# Side-chain swaps in a minibinder against flavin reductase

The target is a flavin reductase from Thermoprotei, possibly a single domain of the protein. Its binding site consists mostly of beta strands, with adjoining loops.

Target sequence: MDDHERKELLKKFMRKVAQPVFIVTAKAGESFAGFTASSVTSLSLNPPLFMVGVEKGTNSEKVMREAKSFAISILVEGQEWIARKMAERVPALEKLSSVGYVLINDVPVIKDSQAYVILEKRGIWDIGDHIVVVGEVIDGIVRDFSKPLVYHEREYTTSC

Starting binder, 64 residues: MSDFFDLSPESNERIQRALDAAVEAFREAGGGDEDDPEFRQRMMSFLLKLLALAIRAVQEEENQ

Here is the predicted structure of the unmutated complex.
Amino acid sequence: MDDHERKELLKKFMRKVAQPVFIVTAKAGESFAGFTASSVTSLSLNPPLFMVGVEKGTNSEKVMREAKSFAISILVEGQEWIARKMAERVPALEKLSSVGYVLINDVPVIKDSQAYVILEKRGIWDIGDHIVVVGEVIDGIVRDFSKPLVYHEREYTTSC
Amino acid sequence: MSDFFDLSPESNERIQRALDAAVEAFREAGGGDEDDPEFRQRMMSFLLKLLALAIRAVQEEENQ
């Protein structure tokens, strides 16, 4: 198996690995960020910290550096179209207006989200062509739901 | 920008060197596909987990 074949095998294998689906949203002044992400992980329970990867050279980076707070939302069955829309590379306010959002303490949150957290930004790391934004959970809601979305086989779907 | 984690300058530098090495290793493993959005997204997800692990490991060392 040559190098090209091994690379293609790895790509095919990685597509079989389900990835978590989150929506990250923020507002800095009149500027909005909103994007579908799987680069989100918990760092600590006490204090309650999350980390989010954001690509450099994007409007999302600019907003995330300026914003004091941001939100992370989980999507469920029936909201696959929201995940697809928020993954598009178009202006954030256009996407957010299309899918629907509310402001909670001046932080945009996906309308009808079954689980979200509001975070205060605590720091930023520079990692190659990304930044990592660290946030501390200060508020949120987690409703009882059984079918969260995952990203699998290049599609947004449920885990059953 | 590690002041939030209360880490020594030496520990911050160790973490940064490890992250830089991981980024370079991912670039080499991508073999020219490092600009593929899906590959980059998955790479970033992995690097976040490594960073979280590295921070916790260094914090434990400094608390001893």
């Amino acid at each position: 198996m040559d190098d090209h074949e091994r690379k293609e095998l790895l790509k095919k294998f990685m597509r079989k690995v389900a990835q978590p689906v989150f929506i990250v949203t923020a507002k800095a002044g009149e500027s909005f960020a909103g994007f579908t992400a799987s680069s989100v992980t918990s760092l600590s329970l006490n204090p309650p910290l999350f980390m989010v990867g954001v690509e450099k050279g994007t409007n999302s980076e600019k907003v995330m550096r300026e914003a004091k707070s941001f939100a992370i939302s989980i999507l469920v069955e029936g909201q696959e179209w929201i995940a697809r829309k928020m993954a598009e590379r178009v202006p954030a306010l256009e996407k957010l207006s299309s899918v629907g959002y509310v402001l909670i303490n001046d932080v945009p949150v996906i309308k009808d989200s079954q689980a979200y957290v509001i975070l205060e930004k605590r720091g930023i790391w520079d990692i190659g062509d990304h930044i990592v934004v660290v946030g501390e959970v200060i508020d949120g809601i987690v409703r009882d739901f059984s079918k969260p979305l995952v990203y699998h086989e290049r599609e947004y779907t449920t885990s059953c | 920008m590690s002041d939030f984690f209360d880490l020594s300058p030496e520990s911050n530098e160790r973490i940064q060197r490890a992250l830089d090495a991981a980024v370079e290793a991912f670039r080499e493993a991508g073999g020219g596909d490092e600009d593929d959005p899906e590959f980059r997204q998955r790479m970033m997800s992995f690097l976040l987990k490594l960073l979280a692990l590295a921070i916790r490991a260094v914090q434990e060392e400094e608390n001893q």

All structures and changes in binding described here come from computation, and none has been measured.

The starting binder meets the target through an N-terminal loop, two helices and the loop between them. Helix 2 supplies most of the contacts, lying against target residues that include Leu43, Met51, Trp125, Ile127 and Val132. Every swap is in the binder, and each mutant is compared with the template, the best design up to that point.

## D33Q and M44N

What happens with glutamine in the connecting loop and asparagine in helix 2?

Result: The mutant is expected to be a weaker binder, and the template stays. In the template, Asp33 forms a salt bridge with target Lys11, and Met44 rests against target His130. The mutant cannot be placed reliably, so its contacts are unknown. Exchanging a long nonpolar side chain for a short polar one at position 44 may cost packing, but the swaps are not tested separately.

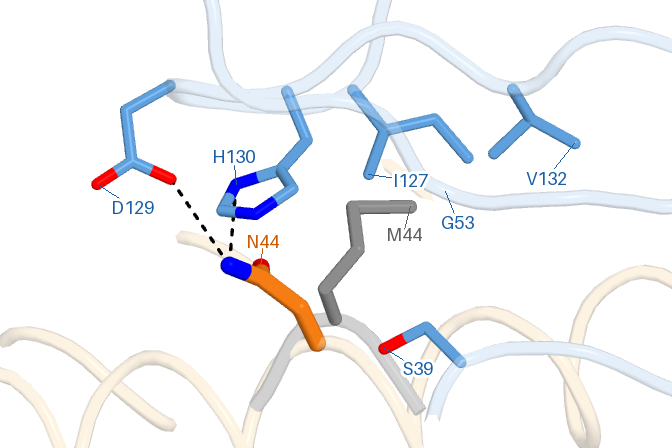
M44N near target Ile127, His130 and Val132, with the old side chain in gray, the new one in orange and target residues in blue. Throughout, dashed lines are the polar contacts of just the one model drawn; the text follows the consensus of the predictions, so the two can differ.

## I15L and G31R

Does it matter if helix 1 takes leucine and the connecting loop takes arginine?

Result: The pair is predicted to be neutral and is not kept. Leu15 touches target Trp125 just as its isomer does. Position 31 hydrogen-bonds to target Lys7 through its backbone both before and after, which may explain why adding a side chain there changes little.

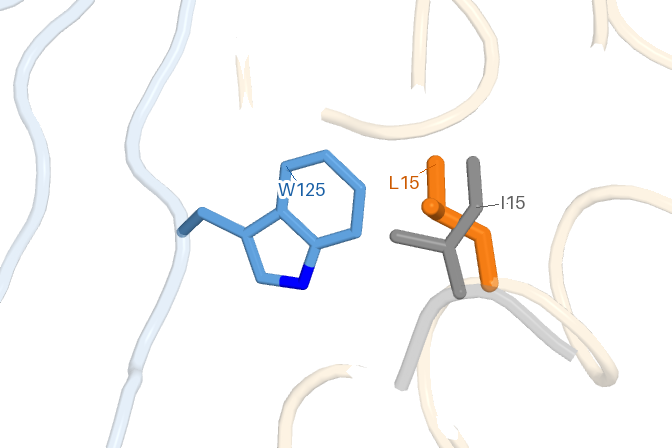
I15L beside target Trp125.

## D3G, F4Y and F5E

How does the binder respond to three adjacent swaps in its N-terminal loop?

Result: This mutant is expected to be a stronger binder and becomes the template. Asp3 has no steady partner, whereas Gly3 makes a backbone-to-backbone hydrogen bond with target Ile124. Tyr4 keeps the old ring's contacts with target Leu49 and Arg122 and adds Val134. Position 5 gives up target Leu43, Trp125 and Val134; as glutamate, it lies against target Arg122, with a hydrogen bond between their backbones.

The loop appears to pair with a target strand, which could outweigh the lost phenylalanine contacts and the loss of binder Asp33's salt bridge. No single swap can take the credit.

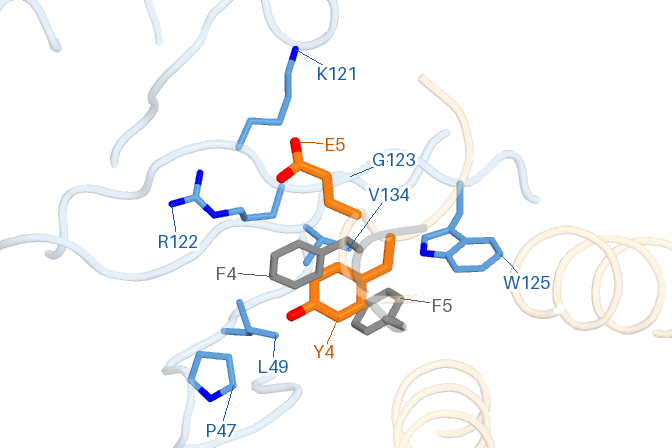
F4Y and F5E with target Leu49, Arg122, Trp125 and Val134.

## L19E, E38K and K49R

What follows from a new charge in helix 1, plus a charge reversal and a conservative swap in helix 2?

Result: The combination is predicted to be strongly deleterious and is dropped. In the template, Leu19 contacts target Trp125 and Ile127, Glu38 pairs with target Arg15, and Lys49 grazes target Thr41. No trustworthy arrangement emerges for the mutant. Plausible costs are a carboxylate against nonpolar side chains and a lysine facing a like charge.

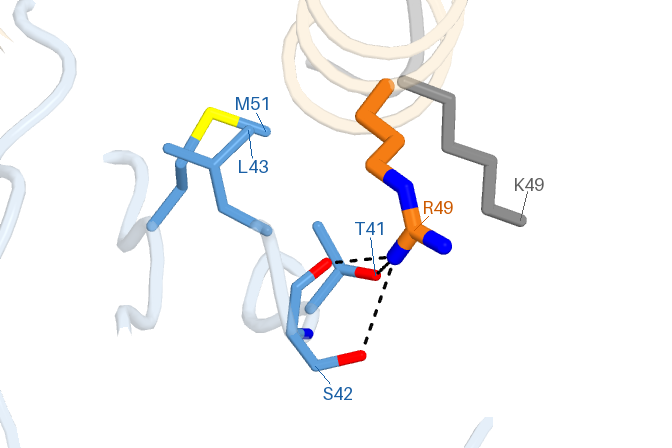
K49R near target Thr41, Ser42, Leu43 and Met51.

## L19I, G30A, D33Q and M44F

How do four swaps spread over both helices and the connecting loop fare?

Result: Together they are predicted to be beneficial, and all four are carried forward. Met44 touches target Ile127 and His130, while Phe44 also reaches Ser39, Gly53 and Val132. Ile19 keeps target Ile127 but loses Trp125. At position 33, a salt bridge to target Lys7 becomes a hydrogen bond, and position 30 has no steady contact in either form.

The broad ring at position 44 is a likely contributor, though it is not isolated. D33Q also appears alongside M44N, so its companions seem to decide the outcome.

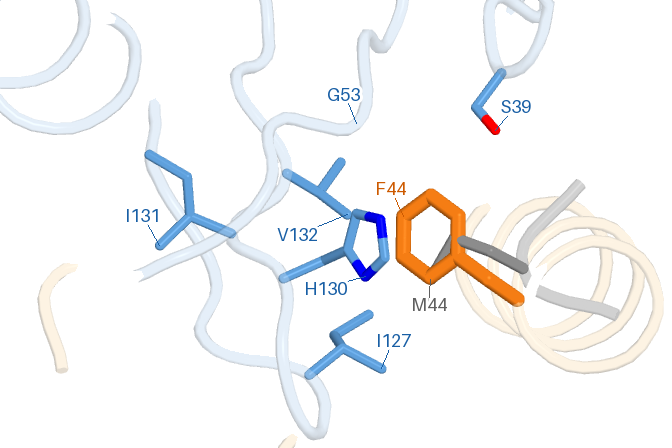
M44F among target Ser39, Gly53, Ile127, His130 and Val132.

## M1Y

What does an aromatic ring do at the binder's first position?

Result: Predicted binding is essentially unchanged, so the template keeps methionine. Met1 has no lasting contact, and Tyr1 only brushes target Ile124. A ring at the free end of a chain probably buries too little surface to matter.

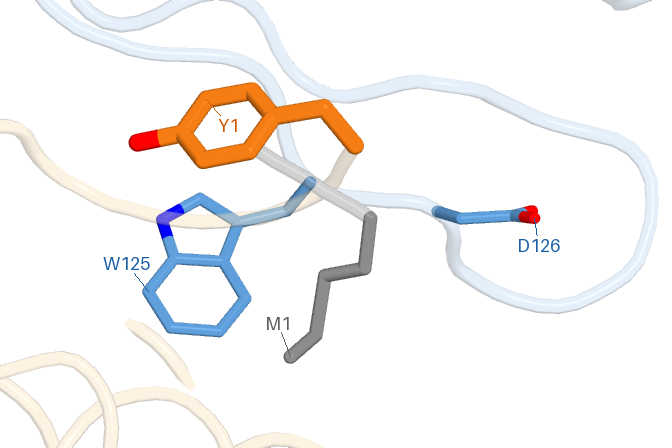
M1Y with target Trp125 and Asp126.

## L48F

What if phenylalanine replaces leucine in the middle of helix 2?

Result: The swap is predicted to be beneficial and enters the template. Leu48 sits against target Ser39, Val40, Thr41, Met51 and Val132. Phe48 retains them all and adds Val52, suggesting that this largely nonpolar patch has room that a flat ring fills more completely. Other contacts shift too: binder Ala52 now meets target Met51, while binder Glu38 loses a salt bridge to target Arg154.

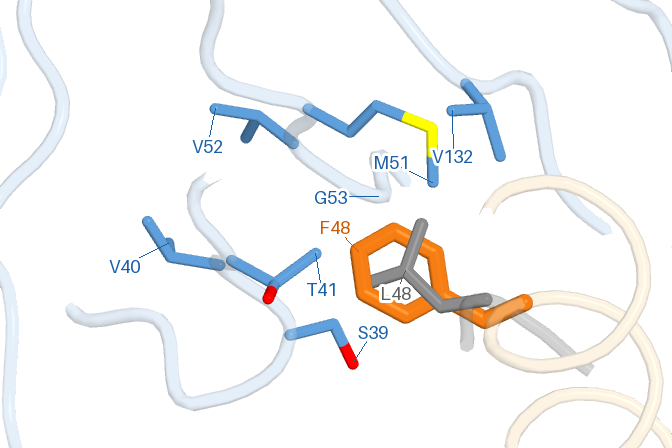
L48F among target Ser39, Val40, Thr41, Met51, Val52 and Val132.

## N12S and A52V

How does a smaller side chain in helix 1 combine with a larger one in helix 2?

Result: A weaker binder is expected, and neither swap is kept. Asn12 lies against target Trp125, which the shorter Ser12 hardly reaches. Val52 adds target Leu43 to alanine's contact with Met51, but binder Phe48 loses touch with target Val52. Reduced cover of the tryptophan could be responsible, as could a branched side chain nudging the Phe48 ring one helical turn away.

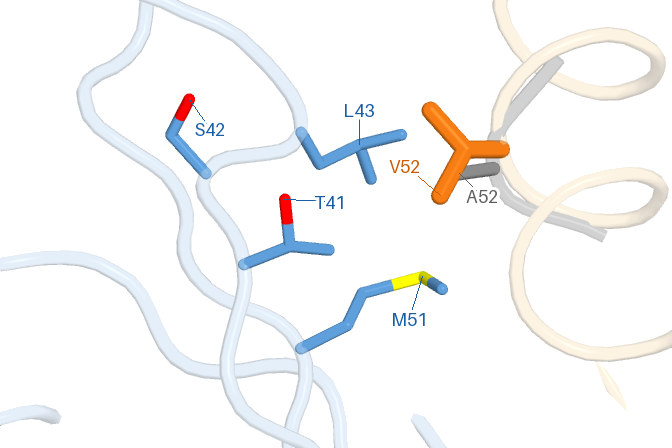
A52V near target Thr41, Ser42, Leu43 and Met51.

## G3I and Y4L

What is the effect of two aliphatic side chains in the N-terminal loop?

Result: These swaps are predicted to be deleterious, leaving the template as it is. Ile3 preserves glycine's backbone bond to target Ile124. Tyr4 spans target Leu49, Arg122, Trp125 and Val134, but Leu4 holds only Arg122 and Val134. Binder Asp6 also comes close to the like-charged target Glu136. Losing the ring's reach is a reasonable explanation, although isoleucine may also restrict the loop.

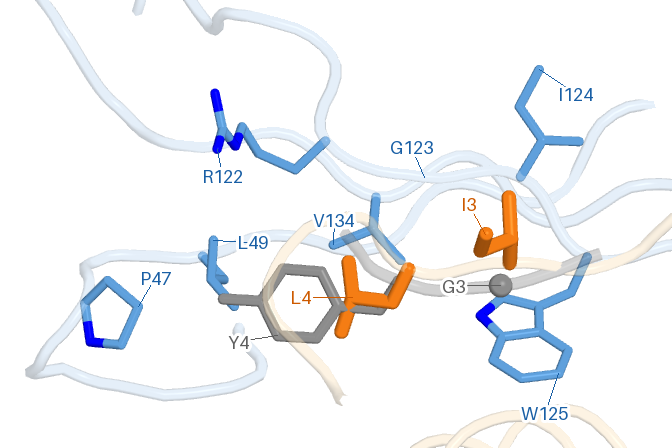
Y4L and G3I with target Leu49, Arg122, Ile124, Trp125 and Val134.

## I19W

How does tryptophan compare with isoleucine at this helix 1 position?

Result: The mutant is expected to be a weaker binder, so Ile19 stays. Both side chains contact target Ile127, and the larger one finds no new partner. Binder Ser2 loses a hydrogen bond to target Asp126, while binder Glu38 and Arg42 gain contacts. These mixed changes do not clearly explain the outcome; the bulky ring may simply fit less well.

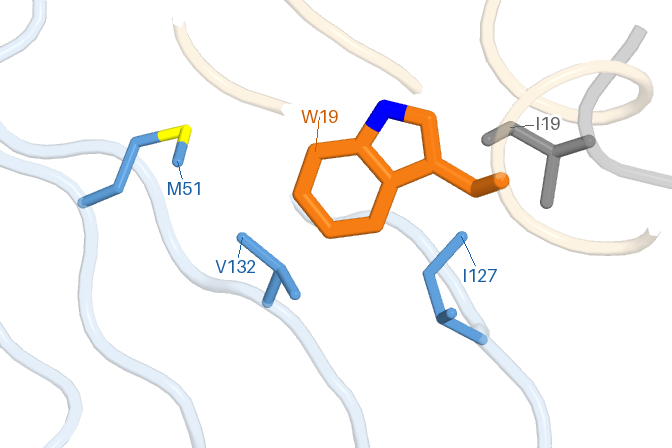
I19W with target Met51, Ile127 and Val132.

## Q59M

What comes of exchanging an amide for a thioether near the end of helix 2?

Result: The prediction is a stronger binder, which becomes the template. Gln59 only skims target Pro47, whereas Met59 settles against both Pro47 and Leu49. Methionine is similar to glutamine in length but nonpolar, so it probably suits these hydrocarbon side chains better and extends the hydrophobic interface.

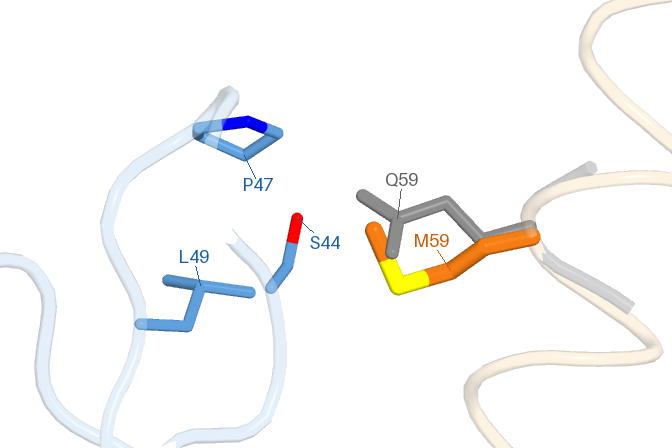
Q59M beside target Ser44, Pro47 and Leu49.

## M1K, E5P, L47M and R56K

What happens when the N-terminal loop and helix 2 each take two swaps?

Result: This mutant is expected to be a much weaker binder and is set aside. Glu5 makes a backbone hydrogen bond and a salt bridge with target Arg122. Pro5 still touches that residue but, lacking a backbone NH and a charge, makes neither. Arg56 hydrogen-bonds to the backbone of target Ser42 and Leu43, while Lys56 merely leans on Leu43. Positions 1 and 47 keep their contacts, so the lost polar bonds are the likelier cause.

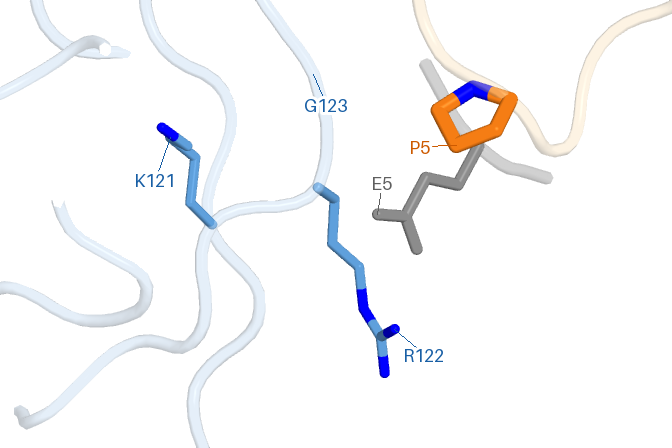
E5P alongside target Lys121, Arg122 and Gly123.

## F46I and I55M

How do two nonpolar exchanges within helix 2 play out?

Result: The pair is predicted to be beneficial, and both join the template. Position 46 has no steady target contact before or after. Met55 keeps isoleucine's contacts with target Leu43 and Trp125 and extends to Val134. Its longer, flexible chain offers the more direct explanation, though an indirect effect of Ile46 remains possible.

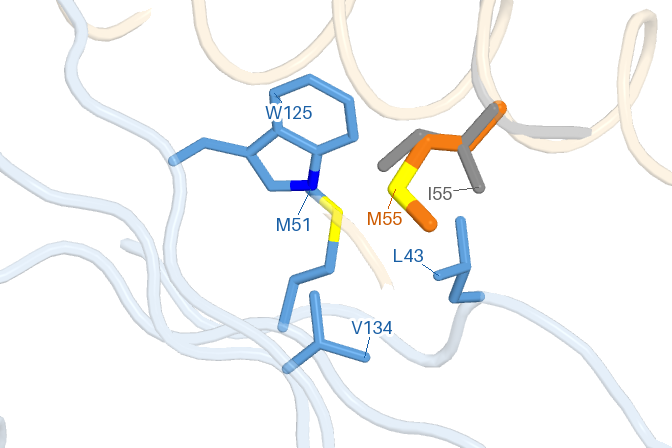
I55M among target Leu43, Met51, Trp125 and Val134.

## D6G

Does removing an acidic side chain from the N-terminal loop change anything?

Result: The swap is predicted to be neutral and is not adopted. Neither Asp6 in this template nor Gly6 engages the target consistently, so there seems little to gain or lose.

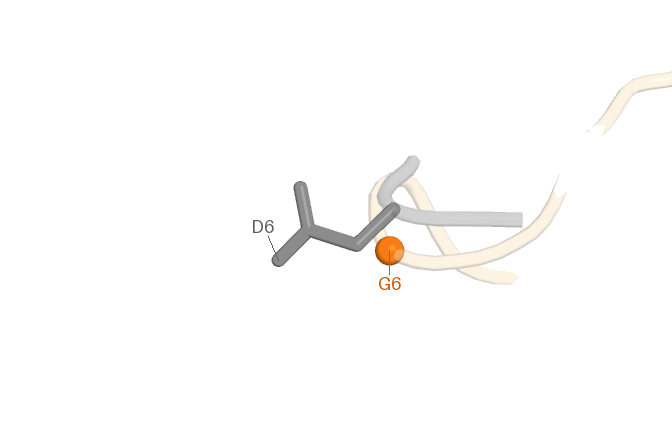
D6G, with no target residue near enough to be drawn.

## M1R, N12Q, I19A and F44L

What do swaps at the N-terminus and in both helices add up to?

Result: They are predicted to be strongly deleterious, and the template stands. In the template, Met1 grazes target Ile124, Asn12 meets target Trp125, Ile19 meets target Ile127, and Phe44 covers target Gly53, His130 and Val132. The mutant's placement is too uncertain to give contacts. Shrinking positions 19 and 44 together may remove important packing, but the four effects cannot be separated.

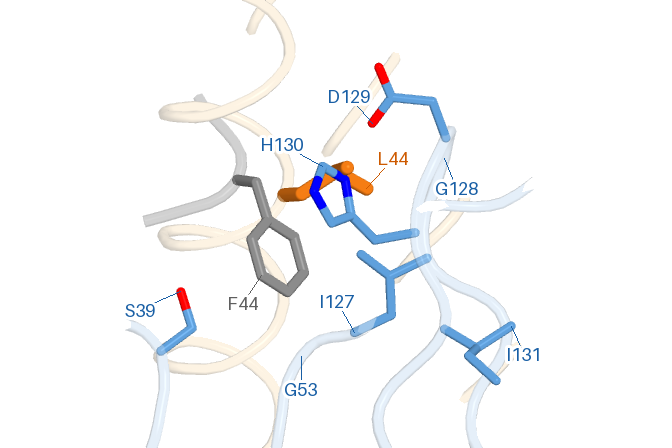
F44L, laid onto the template's pose, near target Gly53, Ile127 and His130.

## A18Q, E34A and E60A

What if helix 1 gains a glutamine while the connecting loop and helix 2 each lose a glutamate?

Result: Binding is expected to stay about the same, and the swaps are not kept. None of these positions has a stable target contact in either form, which probably explains their tolerance.

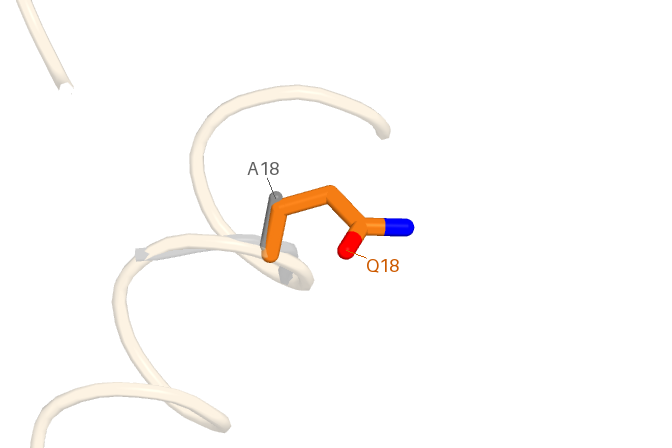
A18Q, with no target residue within drawing range.

## The final design

The best design overall carries D3G, F4Y, F5E, L19I, G30A, D33Q, M44F, F46I, L48F, I55M and Q59M. It is expected to be a much stronger binder than the starting design, and its interface is predicted with confidence.

Final sequence: MSGYEDLSPESNERIQRAIDAAVEAFREAAGGQEDDPEFRQRMFSILFKLLALAMRAVMEEENQ

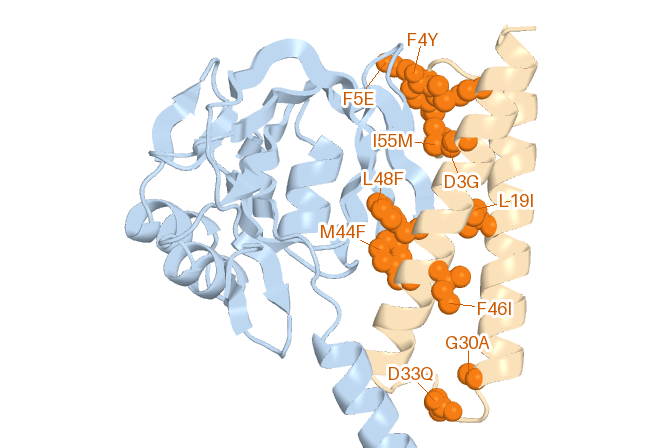
The whole final complex, with the target pale blue, the binder pale orange and side chains that differ from the start as orange spheres.

## What this target wants from a binder

The predictions favor a nonpolar face on helix 2, formed by binder Phe44, Leu47, Phe48, Leu51, Ala52, Met55 and Met59. Single swaps support an aromatic ring at position 48, by target Met51 and Val132, and methionine at position 59, by target Leu49. Support for phenylalanine at 44, a small residue at 52 and methionine at 55 comes only from combined swaps. In helix 1, a medium-sized aliphatic residue at position 19 appears to suit target Ile127, while binder Asn12, Ile15 and Gln16 cover target Trp125.

Around this core, the favored designs make hydrogen bonds to the target's backbone. Binder Gly3 and Glu5 pair with target Ile124 and Arg122, with an aromatic residue at binder position 4 between them, and binder Arg56 reaches target Ser42 and Leu43.

The predictions argue against tryptophan at binder position 19. With less certainty, because the swaps come in groups, they also disfavor a charged or tiny residue there, asparagine or leucine at 44, leucine at 4, proline at 5 and lysine at 56.